The target is a fluoroacetyl-CoA-specific thioesterase-like domain-containing protein from Chloroflexota.

Target sequence: MDLTEIIQPGLVKEETFPVDEDKTARHVGSGSSRVLATPWLIAFLERISHRLLAERLPAGFSSVGVHIDVRHLAPTPLGSTVRVRTEVIALDGLRVSFVVQAWDETELVGEGTHQRMVIDEARFLRRVEAKQQGTR

Starting minibinder: MNFDDFDAFFLVLLLADRAFRSSGSNSVEIVFRFEDDELGEFTFRASATADGDDTRYSIEAEYDDDQ

The predicted pose of the binder on its target:
């Protein structure tokens, strides 16, 4: 399969998510404030990039993140909505590069770059299982 | 903590964020290594850096391709 036939630069996806209590800095232990935790912001930027690829990849293939570089520019309070955006900007073999952005209801709150690698899904699941046994 | 779409990036990111927030420092770097029998060694280098209200997080993954 030639990945360039199904994934091209310029593909865009946007999603929204609410800032729930379990996504706050207070909840994850990264601070005392009820604002969106940075790990969750980046997780949603990664997730939308994964979903963009998943919509197009054939059965048995998925992707894993291999690079992210994101600035969290402003706090977003509990109860607000965040819009995330990803755009494919380049391919190199099975590696896909994205620019990622996020806004709350007021301003740009995140921006950066992300890269994913297209993988065989069964092989990835074995890797996750090995980590769960080895990292506890 | 359960994430159905979760991968190693979120774990490393959470560890880097916690270290950064608890350190009192303007920056922190964490190196995390994972070894898989079929895929070899993975190295994640994660950093978190503060500049005023901005926080920058960077994670790089590297496979050890020793064959």
């Amino acid at each position: 399969m030639d990945l360039t036939e199904i994934i091209q630069p310029g593909l865009v996806k946007e999603e929204t998510f609410p800032v729930d209590e379990d996504k706050t800095a207070r909840h994850v232990g990264s601070g005392s404030s009820r604002v969106l935790a940075t790990p969750w912001l980046i997780a949603f930027l990664e997730r939308i990039s994964h979903r963009l690829l998943a919509e197009r990849l054939p059965a048995g293939f998925s992707s894993v993140g291999v690079h992210i570089d994101v600035r969290h520019l402003a706090p977003t309070p509990l109860g607000s909505t965040v819009r995330v955006r990803t755009e494919v900007i380049a391919l190199d073999g099975l590696r896909v590069s994205f620019v990622v952005q996020a806004w709350d209801e007021t301003e740009l709150v995140g921006e950066g770059t992300h890269q994913r690698m297209v993988i065989d899904e069964a092989r990835f699941l074995r890797r996750v299982e090995a980590k769960q046994q080895g990292t506890r | 903590m359960n994430f159905d779409d979760f991968d190693a990036f979120f774990l490393v990111l959470l560890l880097a964020d916690r270290a950064f927030r608890s350190s009192g420092s303007n920056s922190v770097e964490i190196v995390f290594r994972f070894e898989d029998d079929e895929l070899g060694e993975f190295t994640f280098r994660a950093s978190a850096t503060a500049d005023g209200d901005d926080t920058r997080y960077s994670i790089e993954a590297e496979y050890d391709d020793d064959q």

Every structure here is predicted, and every outcome comes from scoring those models, with nothing measured.

Problem: The starting binder, our first parent, cannot be placed reliably on the target. What happens when its helix residue Leu14 changes to Pro?

Solution: The design ranks lower, and Leu14 stays. Its placement is still uncertain, so contacts offer no explanation, though proline lacks a backbone NH and may disrupt the helix.

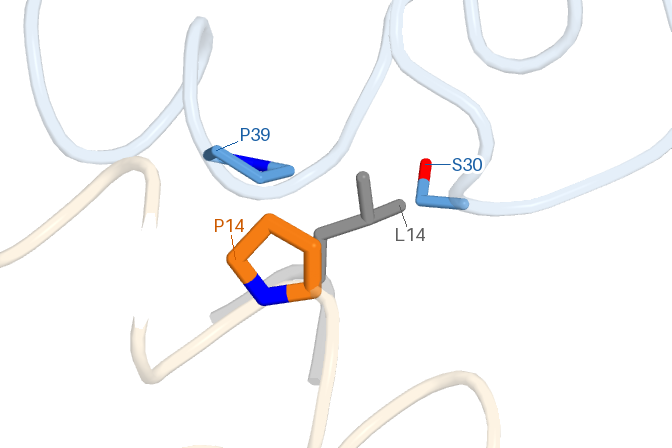
Leu14 to Pro, with the old binder laid onto the new pose, the old side chain gray, the new one orange, and target Ser30 and Pro39 blue. Here and below, any dashes link polar atoms that lie close in one sampled model; the text counts only contacts that most of the models share.

Problem: Binder Thr55, in the third strand, has no dependable contacts either. Does Thr55 to Ser make a difference?

Solution: It is predicted to boost binding, and this design becomes the parent. Ser55 makes a backbone hydrogen bond with the backbone of target His72, as paired strands do. Threonine could do likewise, so why losing a methyl group helps is unclear.

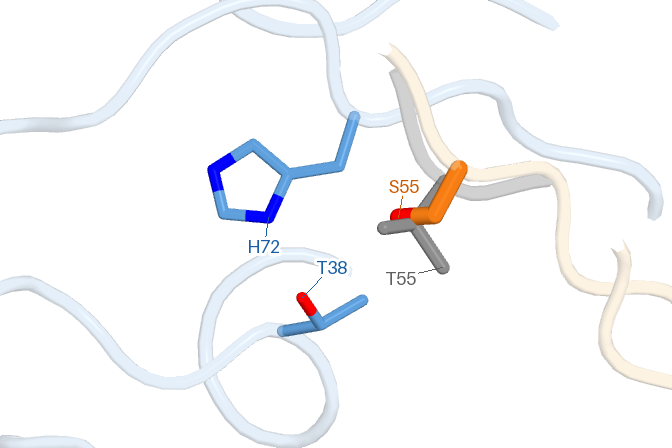
Thr55 to Ser, beside target Thr38 and His72.

Problem: In the binder's helix, Phe10 rests against target Pro39, Trp40 and Ala43. In its third strand, Ile59 touches target Ile68 and pairs with its backbone. What follows from Phe10 to Leu plus Ile59 to Ala?

Solution: The design scores far below the parent and is dropped. It no longer docks convincingly. Both side chains shrink, probably removing hydrophobic packing, but their effects cannot be separated.

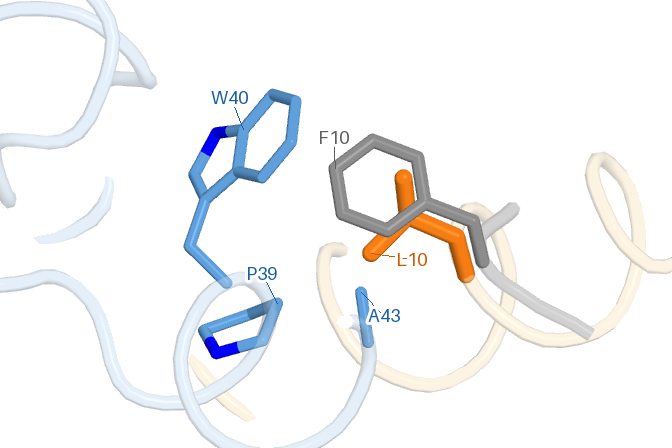
Phe10 to Leu, with target Pro39, Trp40 and Ala43.

Problem: Binder Asn2 lies in a loop, without consistent target contact. How does Asn2 to Ser fare?

Solution: It ranks far higher and is carried forward. Ser2 has no regular partner either, but binder Asp5 gains a hydrogen bond to the backbone of target Gly65. The benefit may be indirect, through a repositioned loop.

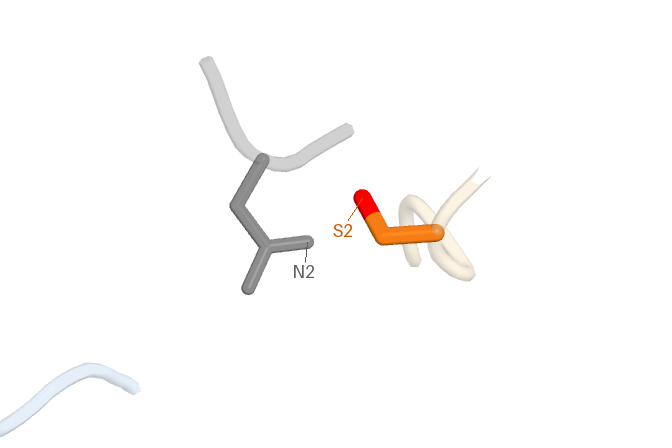
Asn2 to Ser, with the old binder laid onto the new pose and no target residue near enough to draw.

Problem: From the binder's helix, Arg18 hydrogen-bonds to the backbone of target Val28. What should we expect of Arg18 to Lys?

Solution: The two designs score about level, so the parent keeps arginine. Lysine makes the same bond, suggesting that either long, positive donor can serve.

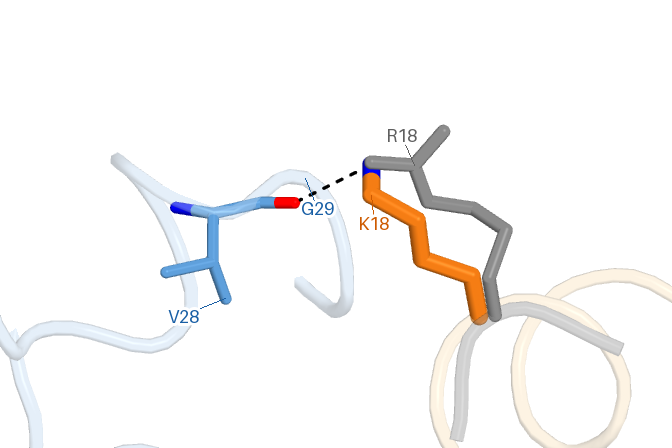
Arg18 to Lys, near target Val28 and Gly29.

Problem: Phe6, also in the binder's helix, lies against target Ala43 and Arg47. What does Phe6 to Ile do?

Solution: It is predicted to diminish binding and is not kept. Ile6 finds no lasting contact, although binder Phe9 picks up target Val66. The shorter, branched side chain probably cannot cover the surface that the ring does.

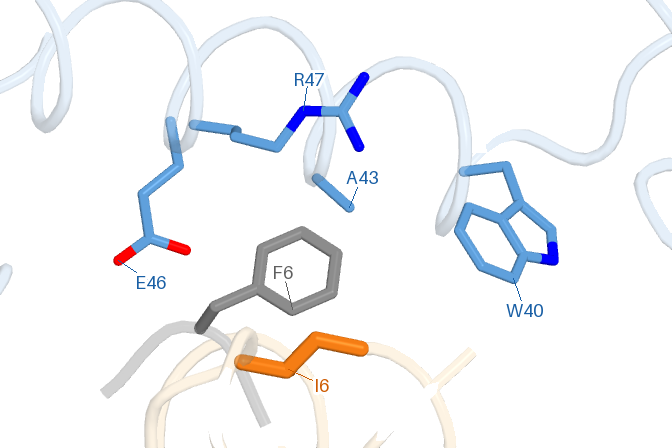
Phe6 to Ile, with target Trp40, Ala43, Glu46 and Arg47.

Problem: Binder Asp51, in the second strand, only grazes target Arg71, and binder Asp66, in the terminal loop, just brushes target Arg123. How do Asp51 to Glu and Asp66 to Leu perform together?

Solution: The design is far superior by the score and becomes the parent. Glu51 forms a salt bridge with target Arg71, and Leu66 settles against target Met117 and Phe124. Binder Asp65 also gains contact with target Phe124 and Val128, plus a backbone hydrogen bond to target Arg127. Both the longer acid and the new hydrophobic packing plausibly contribute.

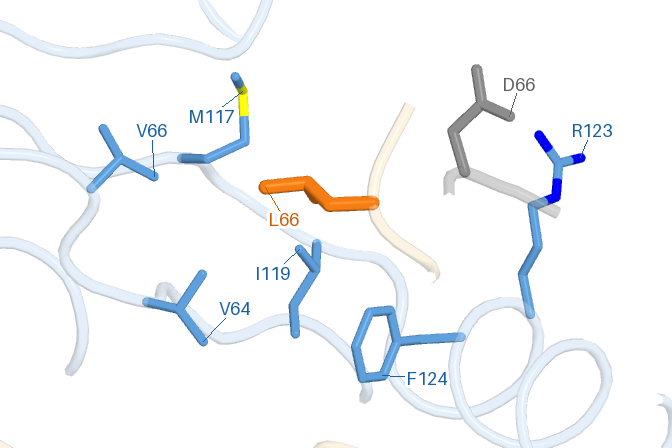
Asp66 to Leu, with target residues including Met117, Ile119, Arg123 and Phe124.

Problem: Binder Tyr63, in the third strand, contacts target Val64 and Val66 and hydrogen-bonds to the backbone of Gly65 between them. Binder Arg18 still bonds to target Val28. What comes of Arg18 to Gln with Tyr63 to Phe?

Solution: The pair is predicted to destabilize the complex greatly, and the parent stands. Gln18 hardly reaches target Val28, Phe63 retains only target Val66, and binder Phe3 loses target Glu121 and Phe124. Lost hydrogen bonding at either substituted position could be responsible.

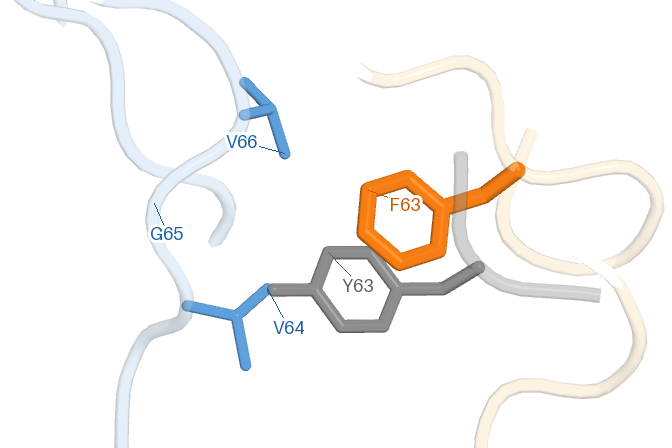
Tyr63 to Phe, beside target Val64, Gly65 and Val66.

Problem: The binder's last residue, Gln67, leans on target Arg127. Where does Gln67 to Asp rank?

Solution: It ranks about even with the parent and is not adopted. Asp67 makes a salt bridge with that arginine, and binder Phe6 gains target Phe44. At a chain end, mobility and competition from water may offset the attraction.

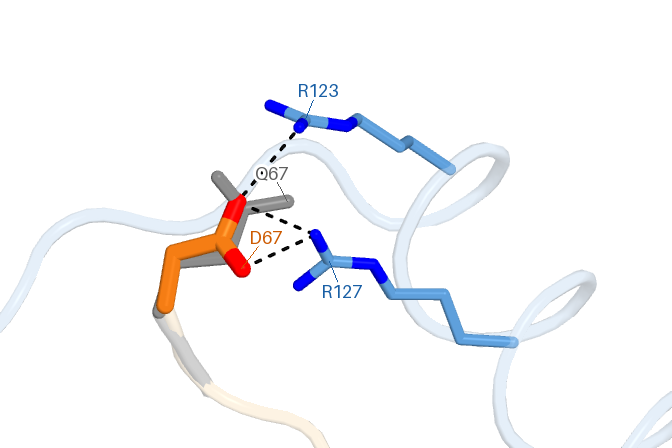
Gln67 to Asp, near target Arg123 and Arg127.

Problem: Binder Phe6 touches target Ala43 and Arg47, while binder Leu66 touches target Met117 and Phe124. What if Phe6 to Ile is combined with Leu66 to Thr?

Solution: The design ranks far lower and is discarded. Ile6 only skims target Glu46, Arg47 and His50, Thr66 holds no contact, and binder Phe3 loses target Ile119 and Glu121. The drop exceeds that for Phe6 to Ile alone, hinting that Leu66 matters, although the parents differ.

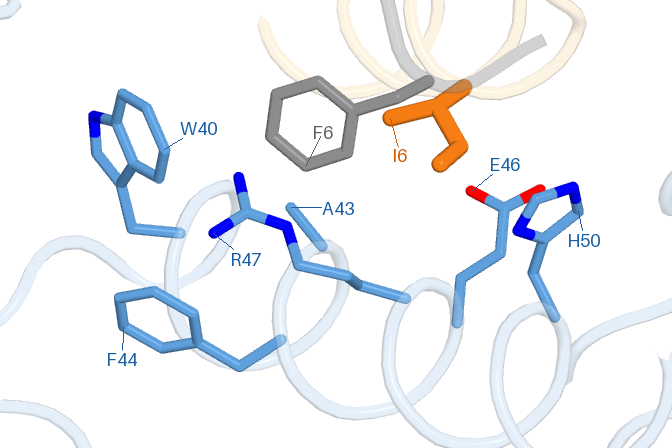
Phe6 to Ile, with target residues including Ala43, Glu46, Arg47 and His50.

Problem: Gly40, in a binder loop, makes glancing contact with target Val128. What is the effect of Gly40 to Asp?

Solution: It is predicted to diminish binding sharply, so glycine remains. Asp40 has no stable partner, binder Phe3 loses target Glu121, and binder Asp65 loses its backbone bond to target Arg127. Glycine may permit a loop shape that supports these contacts.

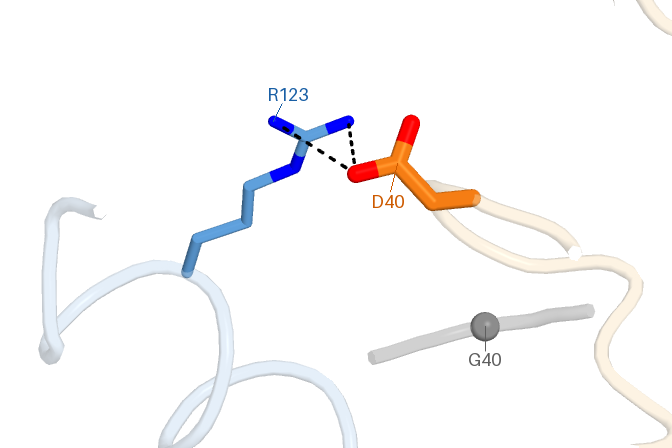
Gly40 to Asp, with target Arg123 and the old binder laid onto the new pose.

Problem: Phe9, in the binder's helix, sits against target Glu46, Gly65 and Ile68. How does Phe9 to Glu compare?

Solution: It is inferior by the score and is set aside. Glu9 brings a negative charge close to target Glu46. Binder Asp5 loses its bonds to target Gly65 and Arg116, and binder Phe3 its backbone bond to target Glu121. Repulsion and lost ring packing are the likely causes.

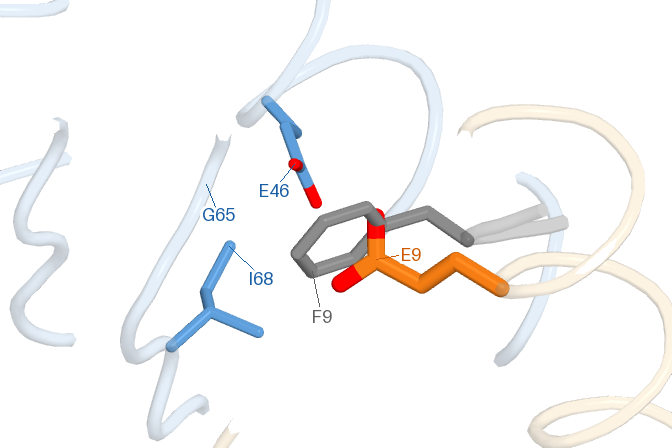
Phe9 to Glu, among target Glu46, Gly65 and Ile68.

Problem: Binder Glu38, in a loop, lightly touches target Phe124, Leu125 and Val128. Binder Ser58, in the third strand, contacts target Asp69. What do Glu38 to Val and Ser58 to Val bring?

Solution: Together they are predicted to stabilize the complex, giving a new parent. Locally little changes: Val38 grazes target Phe124 and Val128, and Val58 still meets target Asp69. Binder Asp4 gains a salt bridge to target Arg47, and binder Asp5 and Phe9 gain target Val64 and Ile42, respectively. Other contacts go, including the bridge from Asp5 to target Arg116. Valine's preference for strands may help at position 58, but neither substitution is tested alone.

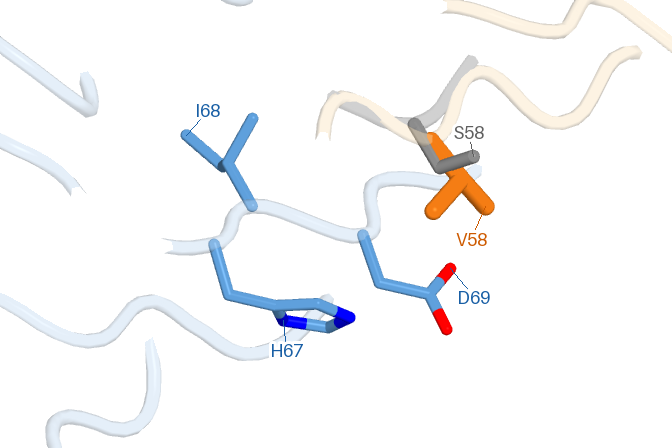
Ser58 to Val, alongside target His67, Ile68 and Asp69.

Problem: Asp17, in the binder's helix, hydrogen-bonds to target Ser30 and touches target Pro39. What happens with Asp17 to Phe?

Solution: The design scores far below the parent, which keeps Asp17. The ring lies against target Ser30, Thr38 and Pro39 but cannot make the hydrogen bond. Binder Arg21 also loses its bond to target Thr38, and binder Asp4 and Asp5 lose target Arg47 and Val64. This patch seems to favor polar bonding over bulk.

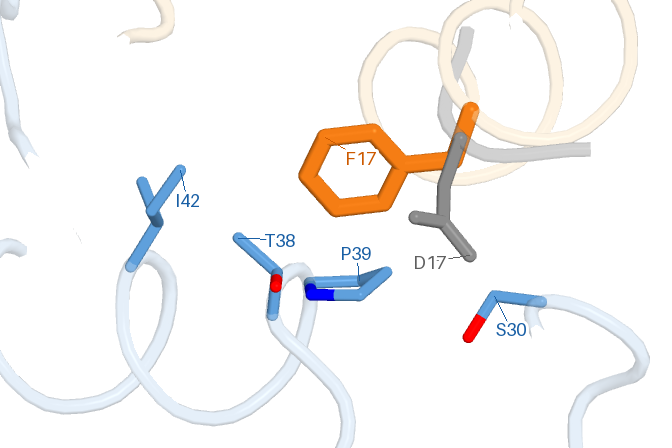
Asp17 to Phe, with target Ser30, Thr38, Pro39 and Ile42.

Problem: Binder Glu51 forms a salt bridge with target Arg71, while binder Gln67 now only brushes target Arg127. How do Glu51 to Arg and Gln67 to Asn turn out?

Solution: They rank far lower, and neither is kept. Arg51 puts a positive charge beside target Arg71, and Asn67 has no persistent contact. Contacts also shift at the binder's N-terminus, where Met1 loses target Leu125 and Phe3 loses target Phe124. Charge reversal is the likelier cause, though it is not isolated.

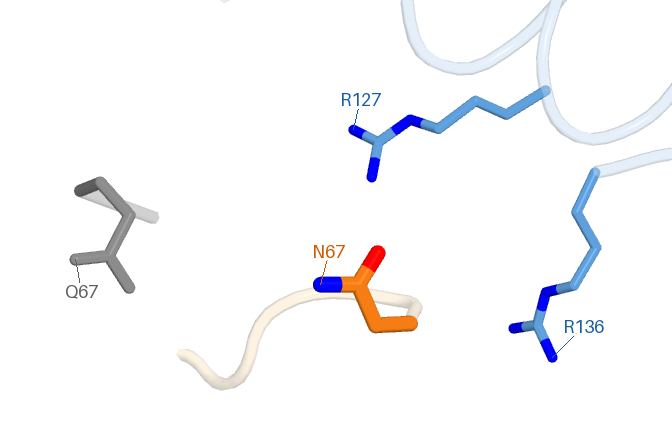
Gln67 to Asn, with target Arg127 and Arg136 and the old binder laid onto the new pose.

Problem: Binder Ser55 pairs its backbone with that of target His72. Does Ser55 to Gln change the ranking?

Solution: Predicted binding is essentially unchanged, and serine stays. Gln55 preserves the backbone bond, which may explain why a longer side chain is tolerated.

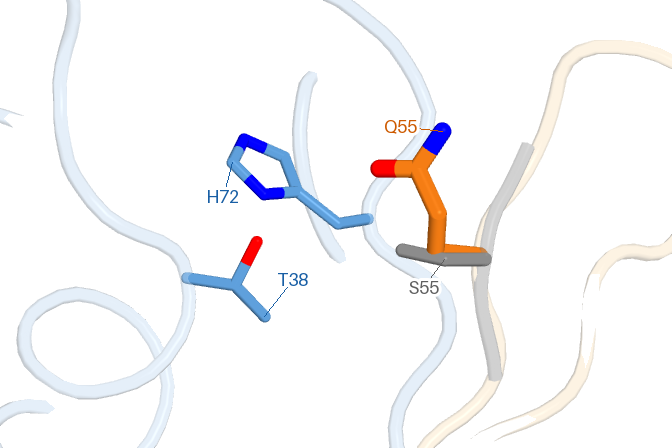
Ser55 to Gln, beside target Thr38 and His72.

The best design overall carries Asn2 to Ser, Glu38 to Val, Asp51 to Glu, Thr55 to Ser, Ser58 to Val and Asp66 to Leu. It ranks far higher than the start and has a confidently predicted interface.

Final sequence: MSFDDFDAFFLVLLLADRAFRSSGSNSVEIVFRFEDDVLGEFTFRASATAEGDDSRYVIEAEYDDLQ

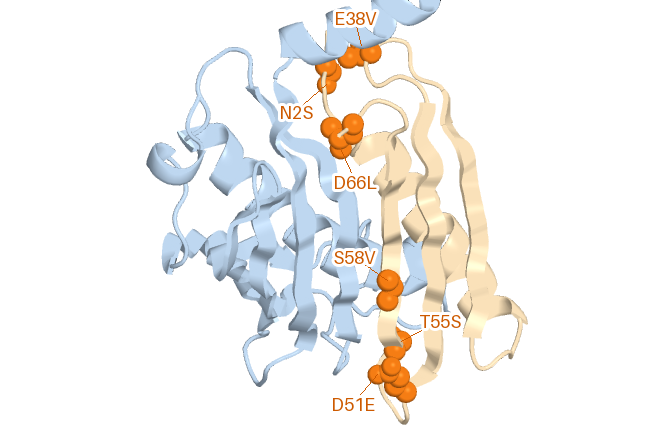
The whole final complex, with the target pale blue, the binder pale orange and the side chains that differ from the start as orange spheres.

What, then, does this target want? The predictions favor a strand that pairs with its own: binder Ser55, Tyr57, Ile59 and Ala61 bond through their backbones to target His72, Val70, Ile68 and Val66, respectively. Alongside it they favor a helix with large hydrophobic side chains, Phe6, Phe9 and Phe10, covering the target helix from Pro39 to Arg47. From the binder's two ends, Phe3 and Leu66 add nonpolar packing around target Met117, Ile119, Phe124 and Leu125.

Around this core, the models prefer matched polar groups. The binder offers an acid at position 51 to target Arg71, Asp17 to target Ser30, arginine or lysine at position 18 to the backbone of target Val28, and the Tyr63 hydroxyl to the backbone of target Gly65. Binder Ser2 and Gly40 are favored despite little direct contact, whereas an extra salt bridge at position 67 brings no clear gain.

The predictions argue against placing like charges near target Glu46 or Arg71, shrinking the binder's hydrophobic anchors, trading its hydrogen-bonding groups for nonpolar rings, and putting proline in its helix. Where these lessons rest on paired substitutions, each residue's share remains uncertain.